# Designing an antibody against the xilA carrier domain

The target is the carrier domain of xilA, a highly reducing polyketide synthase from Penicillium rubens.

Target sequence: ETVTFVTDAIRTTVAGMLFIDPSVVKENHTVVDHGIDSLLAAEFRTWLNSSFGKNISMLKLMDARSSIGSIAQVIVEEA

Starting antibody Fv: VH: QVQLVQSGSEVKKPGASVKVSCKASGYTFLYYAISWVRQAPGQGLEWMGWIAPRNGNKKYGNNLQGRVTVTTDTSTATAYMEVRSLTSDDTAVYYCARIRKFFFESHAAVWGQGTLVTVSS VL: DVVMTQSPLSLPVTLGQPASISCRSSQSLLDFNGNDSLNWFQQRPGQSPRRLIYKASNRDSGVPDRFSGSGSGTTFTLKISRVEAEDVGIYYCMQFLDLTLTFGQGTKVEIK

Computed backbone of the complex, before any changes:
Amino acid sequence: ETVTFVTDAIRTTVAGMLFIDPSVVKENHTVVDHGIDSLLAAEFRTWLNSSFGKNISMLKLMDARSSIGSIAQVIVEEA
Amino acid sequence: QVQLVQSGSEVKKPGASVKVSCKASGYTFLYYAISWVRQAPGQGLEWMGWIAPRNGNKKYGNNLQGRVTVTTDTSTATAYMEVRSLTSDDTAVYYCARIRKFFFESHAAVWGQGTLVTVSS
Amino acid sequence: DVVMTQSPLSLPVTLGQPASISCRSSQSLLDFNGNDSLNWFQQRPGQSPRRLIYKASNRDSGVPDRFSGSGSGTTFTLKISRVEAEDVGIYYCMQFLDLTLTFGQGTKVEIK
């Protein structure tokens, strides 16, 4: 699917995990920047796998350079 | 075992306040929100609000006119719900319930045993 | 505000026969992921509510397979394929789309 579609799905899921409004989830920021810790990141990783069939490492997800948008790009490029 | 244990029943006079506690155990408190729901005698379920302990975010139902405050104490894994300016219409069983959004919704919803609050002159 | 409307509000049933409860929302409950944010709860007399169905059609752990949920968007159905005596109680649908929660009025199921 498109990068925009995947980005919006990630934004909505992260917002739901944190009980925040999706509009405050910034695609150029990491999930950690929004308050996702290693436990929530593990659950997020499981969701990415079940939803998109991608197994993104915990190291990648917690990396300060792995923005929501870059994760979406990886998912779309390898689909 | 995941549990939500609520404080005991209360009898209040009109105009008073009531604060109900909901002690969580058996899971990581910071990863789920606590929702409060009440049920007047013979009536349906009415959502009052939720609070997310991780960040303090909260949301309330429209029908309580700002009389409800929800809080948490993360050090004791306890959620609280307070209703001010009680009237007889507030007589109800008050429940706390653990909630999660979207992903991992498959985790079982857990409800407290309920707390009867009776408001009478 | 999302309004949830259940029908019927009272459902007398015969043991062993099917039962069906409808729930309609004033707006679509479909989220970005294609999931309907619709739950079904059972409240037996004197007990706390118990979730039966989440995401419109997914049975919670420990819920008998005679319970099933269906529907999408604005119209949803809970079915009990063969009613048992223990199924007496009040059934509620609930939406949780935009971080607000709204219950239907409840459907009282009783054995006639």

The site is mostly helical, with loop residues F19, I20, G35 and D37. Binder residues are marked HC (heavy chain) or LC (light chain), and all others belong to the target. Numbering is sequential along each chain. All structures and binding outcomes here are computed, and none has been measured.

## Trial 1

HC Y31 hydrogen-bonds to target D37 and rests against L39 and L40, while HC N55 bonds to the L18 backbone. What happens to predicted affinity when HC Y31W/N55V is introduced?

Result: Predicted affinity falls sharply, and the starting design remains the running best. No reliable pose emerges, so lost hydrogen bonds are only a possible explanation.

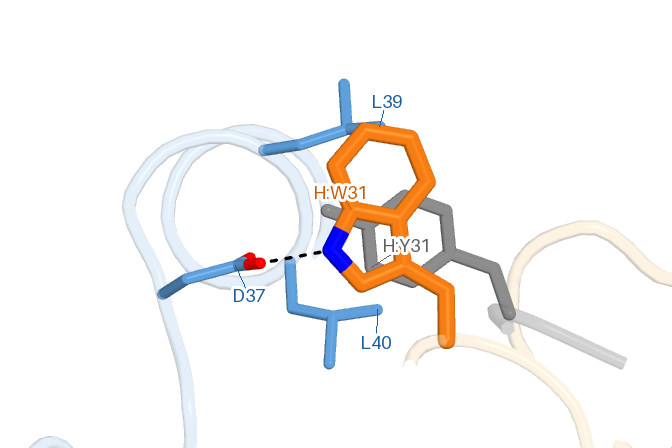
HC Y31W is shown with the old side chain gray, the new one orange, and target D37, L39 and L40 blue. Throughout, dashed lines are the polar contacts of just the one model drawn; only those that persist from model to model count as bonds in the text.

## Trial 2

HC N55 bonds to the target's L18 backbone, and LC N33 grazes A9, T13 and W47. How does HC N55V/LC N33E alter the modelled interaction?

Result: The modelled interaction is greatly diminished. HC V55 only brushes L18, and LC E33 finds no steady partner. Valine's side chain cannot hydrogen-bond, which may contribute.

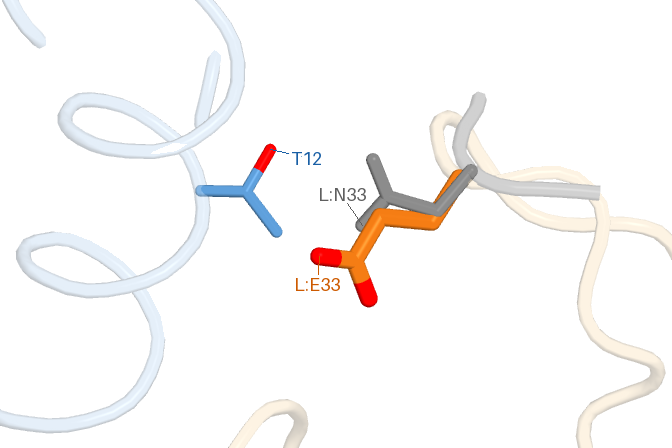
LC N33E appears near target T12, with the old binder laid onto the new pose.

## Trial 3

HC A33 touches target F19, and HC F103 lies against T46 and W47. Is predicted binding preserved, improved or reduced following HC A33V/F103A?

Result: Predicted binding is reduced. HC A103 makes no lasting contact. HC V33 still meets F19, but that ring exchanges HC A52 and HC I99 for other partners, perhaps fitting less well.

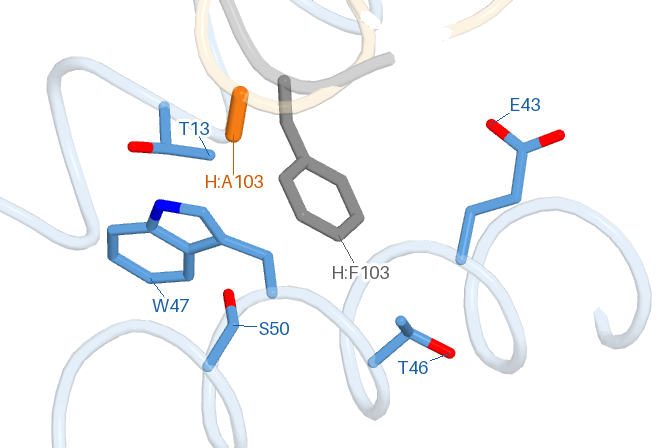
HC F103A is shown with target E43, T46 and W47.

## Trial 4

HC R100 forms a salt bridge with target E43, and HC K101 touches G16. Is it true, as a colleague thinks, that HC R100W/K101N is predicted to bind more poorly than the running best?

Result: Yes, weaker binding is predicted. HC W100 settles against F19, which HC N101 skims, while HC I99 and LC L99 lose that contact. The missing salt bridge and rearranged packing are plausible causes.

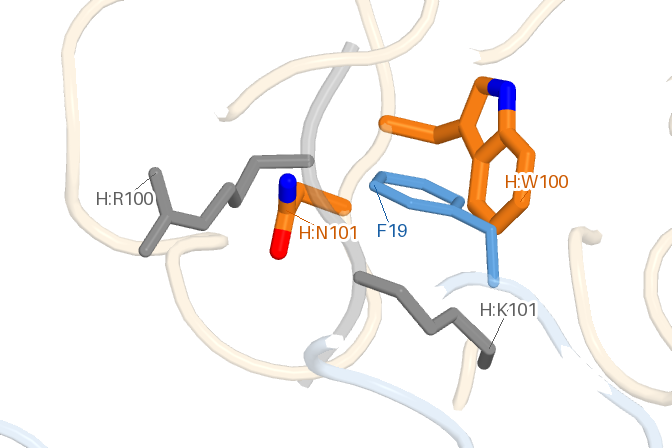
HC R100W/K101N appears beside target F19, with the old binder laid onto the new pose.

## Trial 5

HC W50 presses against target F19, and HC N55 bonds to the L18 backbone. Would the HC W50V/N55V variant be expected to bind less well than the running best?

Result: Yes, much weaker binding is predicted. HC V50 still touches F19 and HC V55 grazes L18 and L40, but the pose shifts and HC Y31 loses its bond to D37. The original pair may help hold the antibody in position.

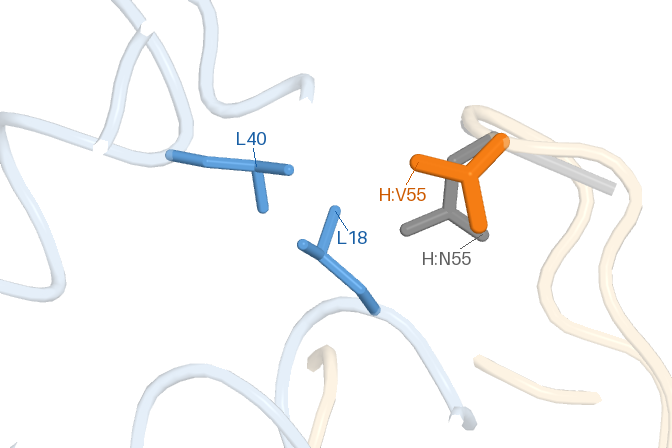
HC N55V appears with target L18 and L40, with the old binder laid onto the new pose.

## Trial 6

HC R100 pairs with target E43, and HC F103 contacts T46 and W47. What does HC R100D/F103E do to predicted affinity?

Result: It lowers predicted affinity. HC D100 merely brushes F19, as HC E103 does W47. The salt bridge is gone, and added negative charge probably suits the region around E43 poorly.

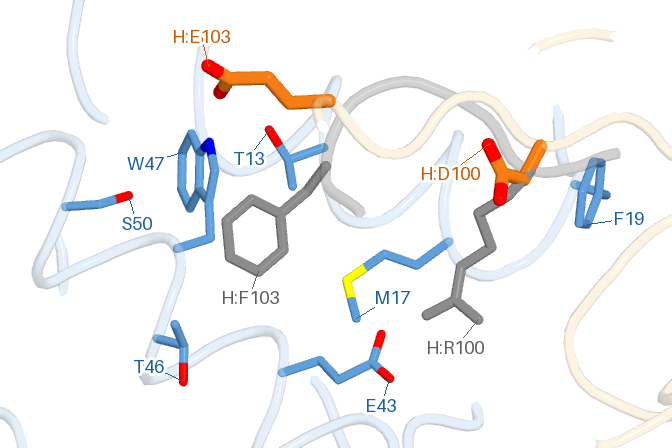
HC R100D/F103E is shown with target F19, E43, T46 and W47.

## Trial 7

HC A52 sits against target F19, and LC N33 lightly touches A9, T13 and W47. What happens to computed affinity with HC A52G/LC N33D?

Result: Computed affinity falls steeply. Without a dependable pose, contacts cannot explain why, although glycine removes a methyl group and could loosen the loop.

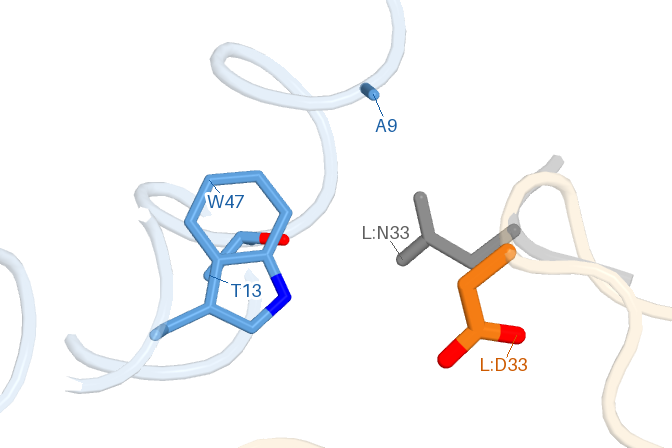
LC N33D appears with target A9, T13 and W47, with the variant laid onto the earlier pose.

## Trial 8

HC F103 rests on target T46 and W47, and LC L99 on F19. How does HC F103N/LC L99Y alter the predicted interaction?

Result: The predicted interaction is enhanced, making this the running best. HC N103 has no steady contact here. LC Y99 keeps the F19 packing and adds hydrogen bonds to the backbone of A15, G16 and I20. Tyrosine's combination of ring and hydroxyl plausibly helps, though neither mutation is tested alone.

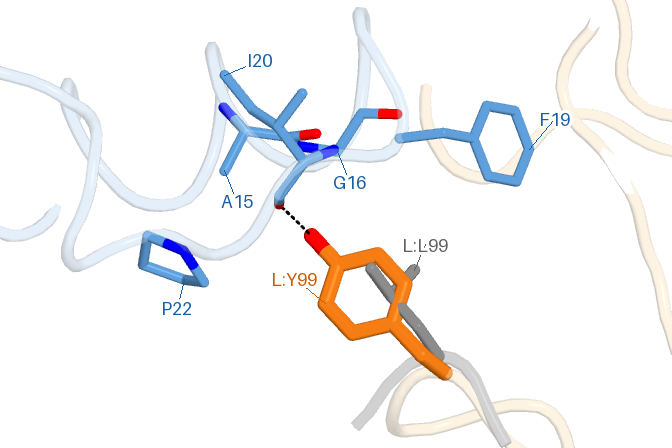
LC L99Y is shown with target A15, G16, F19 and I20.

## Trial 9

HC W50 contacts target F19, whose backbone hydrogen-bonds to HC N57. Is modelled binding preserved, improved or reduced following HC W50M/N57S?

Result: Modelled binding is greatly reduced. HC M50 still reaches F19, but HC S57 only skims L18, F19 and I20. Serine may be too short for the backbone bond, and methionine lacks tryptophan's broad face.

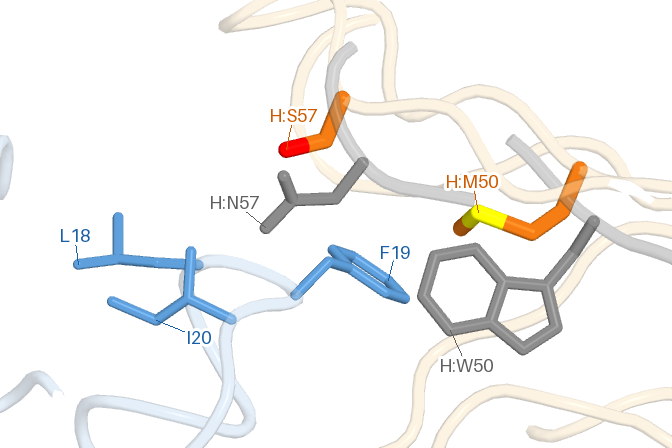
HC W50M/N57S is shown with target L18, F19 and I20.

## Trial 10

HC W50 and HC A52 both touch target F19. Is it true, as a colleague suspects, that HC W50I/A52V is predicted to bind more poorly than the running best?

Result: Yes, far weaker binding is predicted. HC V52 contacts F19, but HC I50 does not. The HC R54 salt bridge to D37 and the HC N57 bond to F19 also disappear, suggesting that these branched side chains disturb the loop's fit.

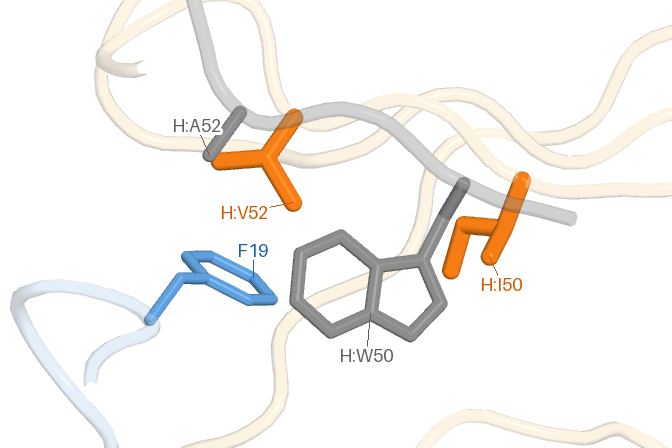
HC W50I/A52V is shown beside target F19.

## Trial 11

Neither HC Y32 nor HC A109 steadily touches the target. Would the HC Y32F/A109D variant be expected to bind less well than the running best?

Result: No, better binding is predicted, and both mutations join the running best. HC F32 grazes F19, HC D109 makes no steady contact, and LC F96 now meets F19. The contacts explain little, so the effect may be indirect.

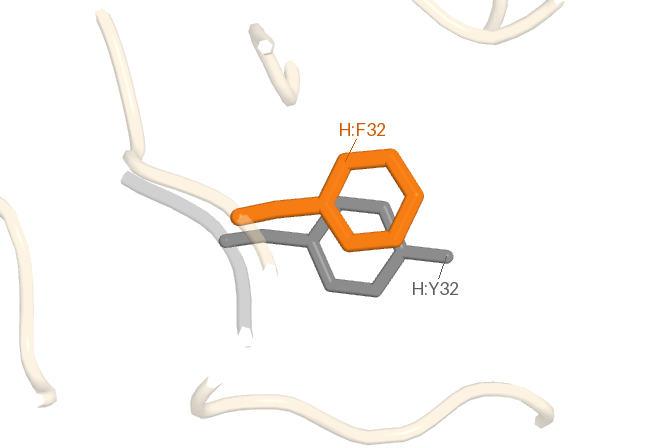
HC Y32F is shown with no target residue close enough to draw.

## Trial 12

HC R54 pairs with target D37 and bonds to the G35 backbone, while HC F102 lies against T13, M17, E43 and W47. What does HC R54G/F102Y do to computed affinity?

Result: It lowers computed affinity. HC G54 loses hold of the target, while HC Y102 gains a hydrogen bond to E43 but leaves W47. HC N103 loses an E43 bond that it makes in the running best. Together, the losses probably outweigh the new bond.

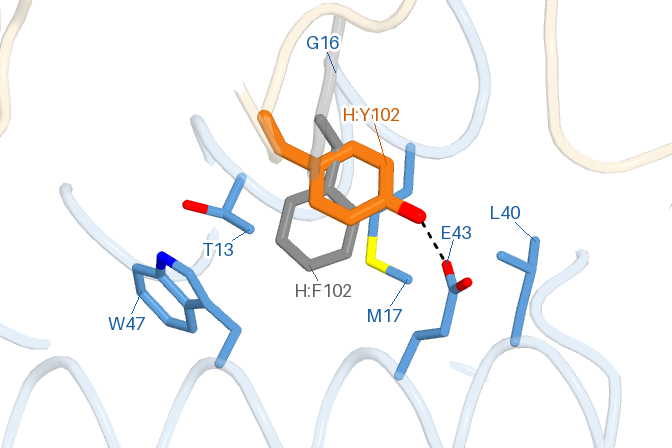
HC F102Y is shown with target T13, M17, E43 and W47.

## Trial 13

HC T28 has no steady contact, and LC F32 covers target F5, D8, A9 and T12. What happens to predicted affinity when HC T28L/LC F32I is introduced?

Result: Predicted affinity rises, and this becomes the running best. HC L28 brushes L39, while LC I32 keeps just F5 and A9. Isoleucine may suit this nonpolar patch, but either mutation could be responsible.

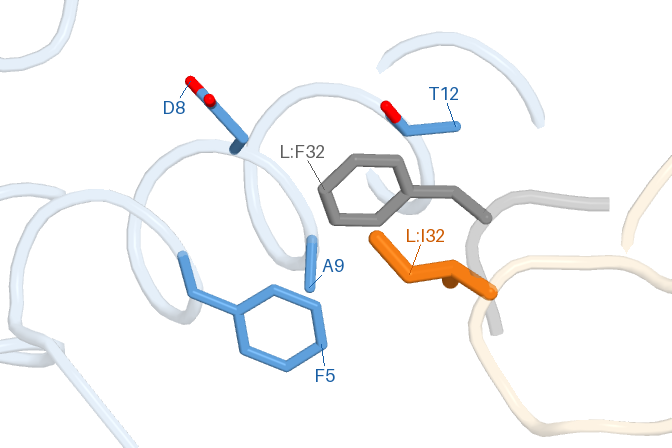
LC F32I is shown with target F5, D8, A9 and T12.

## Trial 14

HC W50 meets target F19, and LC I32 meets F5 and A9. How does HC W50A/LC I32Y alter the modelled interaction?

Result: The modelled interaction is severely diminished. LC Y32 adds contact with T12, but HC A50 scarcely reaches F19, which also loses HC I99 and HC K101. Weakened packing around F19 is a likely contributor.

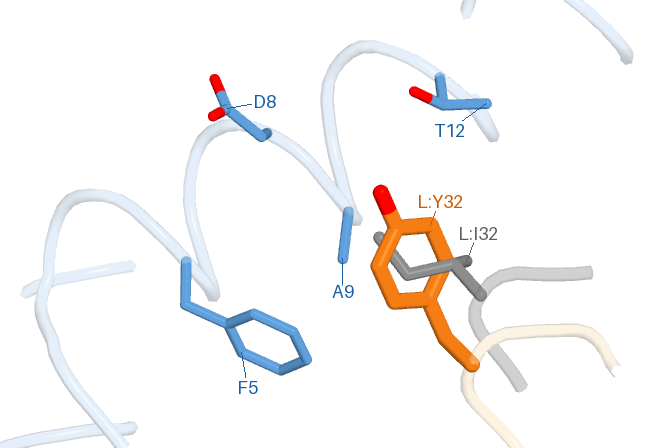
LC I32Y is shown with target F5, D8, A9 and T12.

## Trial 15

HC N103 hydrogen-bonds to target E43, and LC I32 rests on F5 and A9. Is predicted binding preserved, improved or reduced following HC N103F/LC I32S?

Result: Predicted binding is reduced. HC F103 lies against W47 and S50, while LC S32 only grazes F5, A9 and T12. The ring's contacts apparently fail to offset the lost hydrogen bond and nonpolar packing.

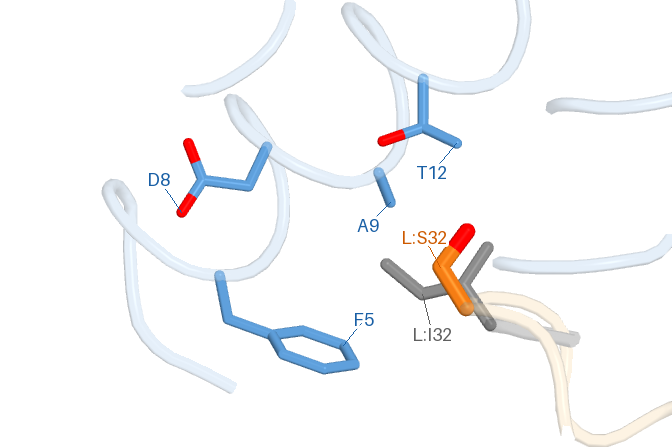
LC I32S is shown with target F5, D8, A9 and T12.

## The resulting design

The overall best comes from trial 13, carries HC T28L/Y32F/F103N/A109D and LC F32I/L99Y, and is predicted to bind far better than the start.

Final sequence: VH: QVQLVQSGSEVKKPGASVKVSCKASGYLFLYFAISWVRQAPGQGLEWMGWIAPRNGNKKYGNNLQGRVTVTTDTSTATAYMEVRSLTSDDTAVYYCARIRKFNFESHADVWGQGTLVTVSS VL: DVVMTQSPLSLPVTLGQPASISCRSSQSLLDINGNDSLNWFQQRPGQSPRRLIYKASNRDSGVPDRFSGSGSGTTFTLKISRVEAEDVGIYYCMQFLDYTLTFGQGTKVEIK

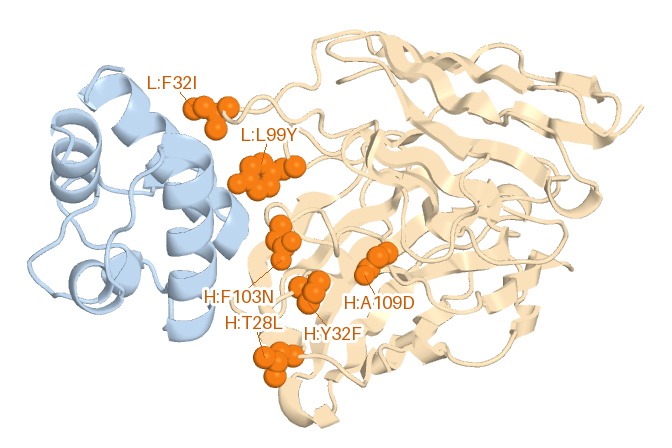
The final complex shows the target pale blue, the binder pale orange and the mutated side chains as orange spheres.

## What this target wants

The predictions favor enclosing target F19 with a broad aromatic at HC W50, small side chains at HC A33 and HC A52, and nonpolar support from HC I99 and LC F96. They also favor hydrogen bonds to the nearby target backbone from HC N55, HC N57 and LC Y99.

On the acidic side, the favored design pairs target D37 with HC R54 and HC Y31, and E43 with HC R100 and HC N103, giving each a positive charge and a neutral hydrogen-bond partner. Nonpolar HC F102 lies against M17 and W47, and LC I32 against F5 and A9.

Because mutations come in pairs, their individual effects remain inferences. Even so, the predictions argue against replacing HC W50, removing the arginines or backbone-binding asparagines, and placing acidic residues at HC 100, HC 103 or LC 33.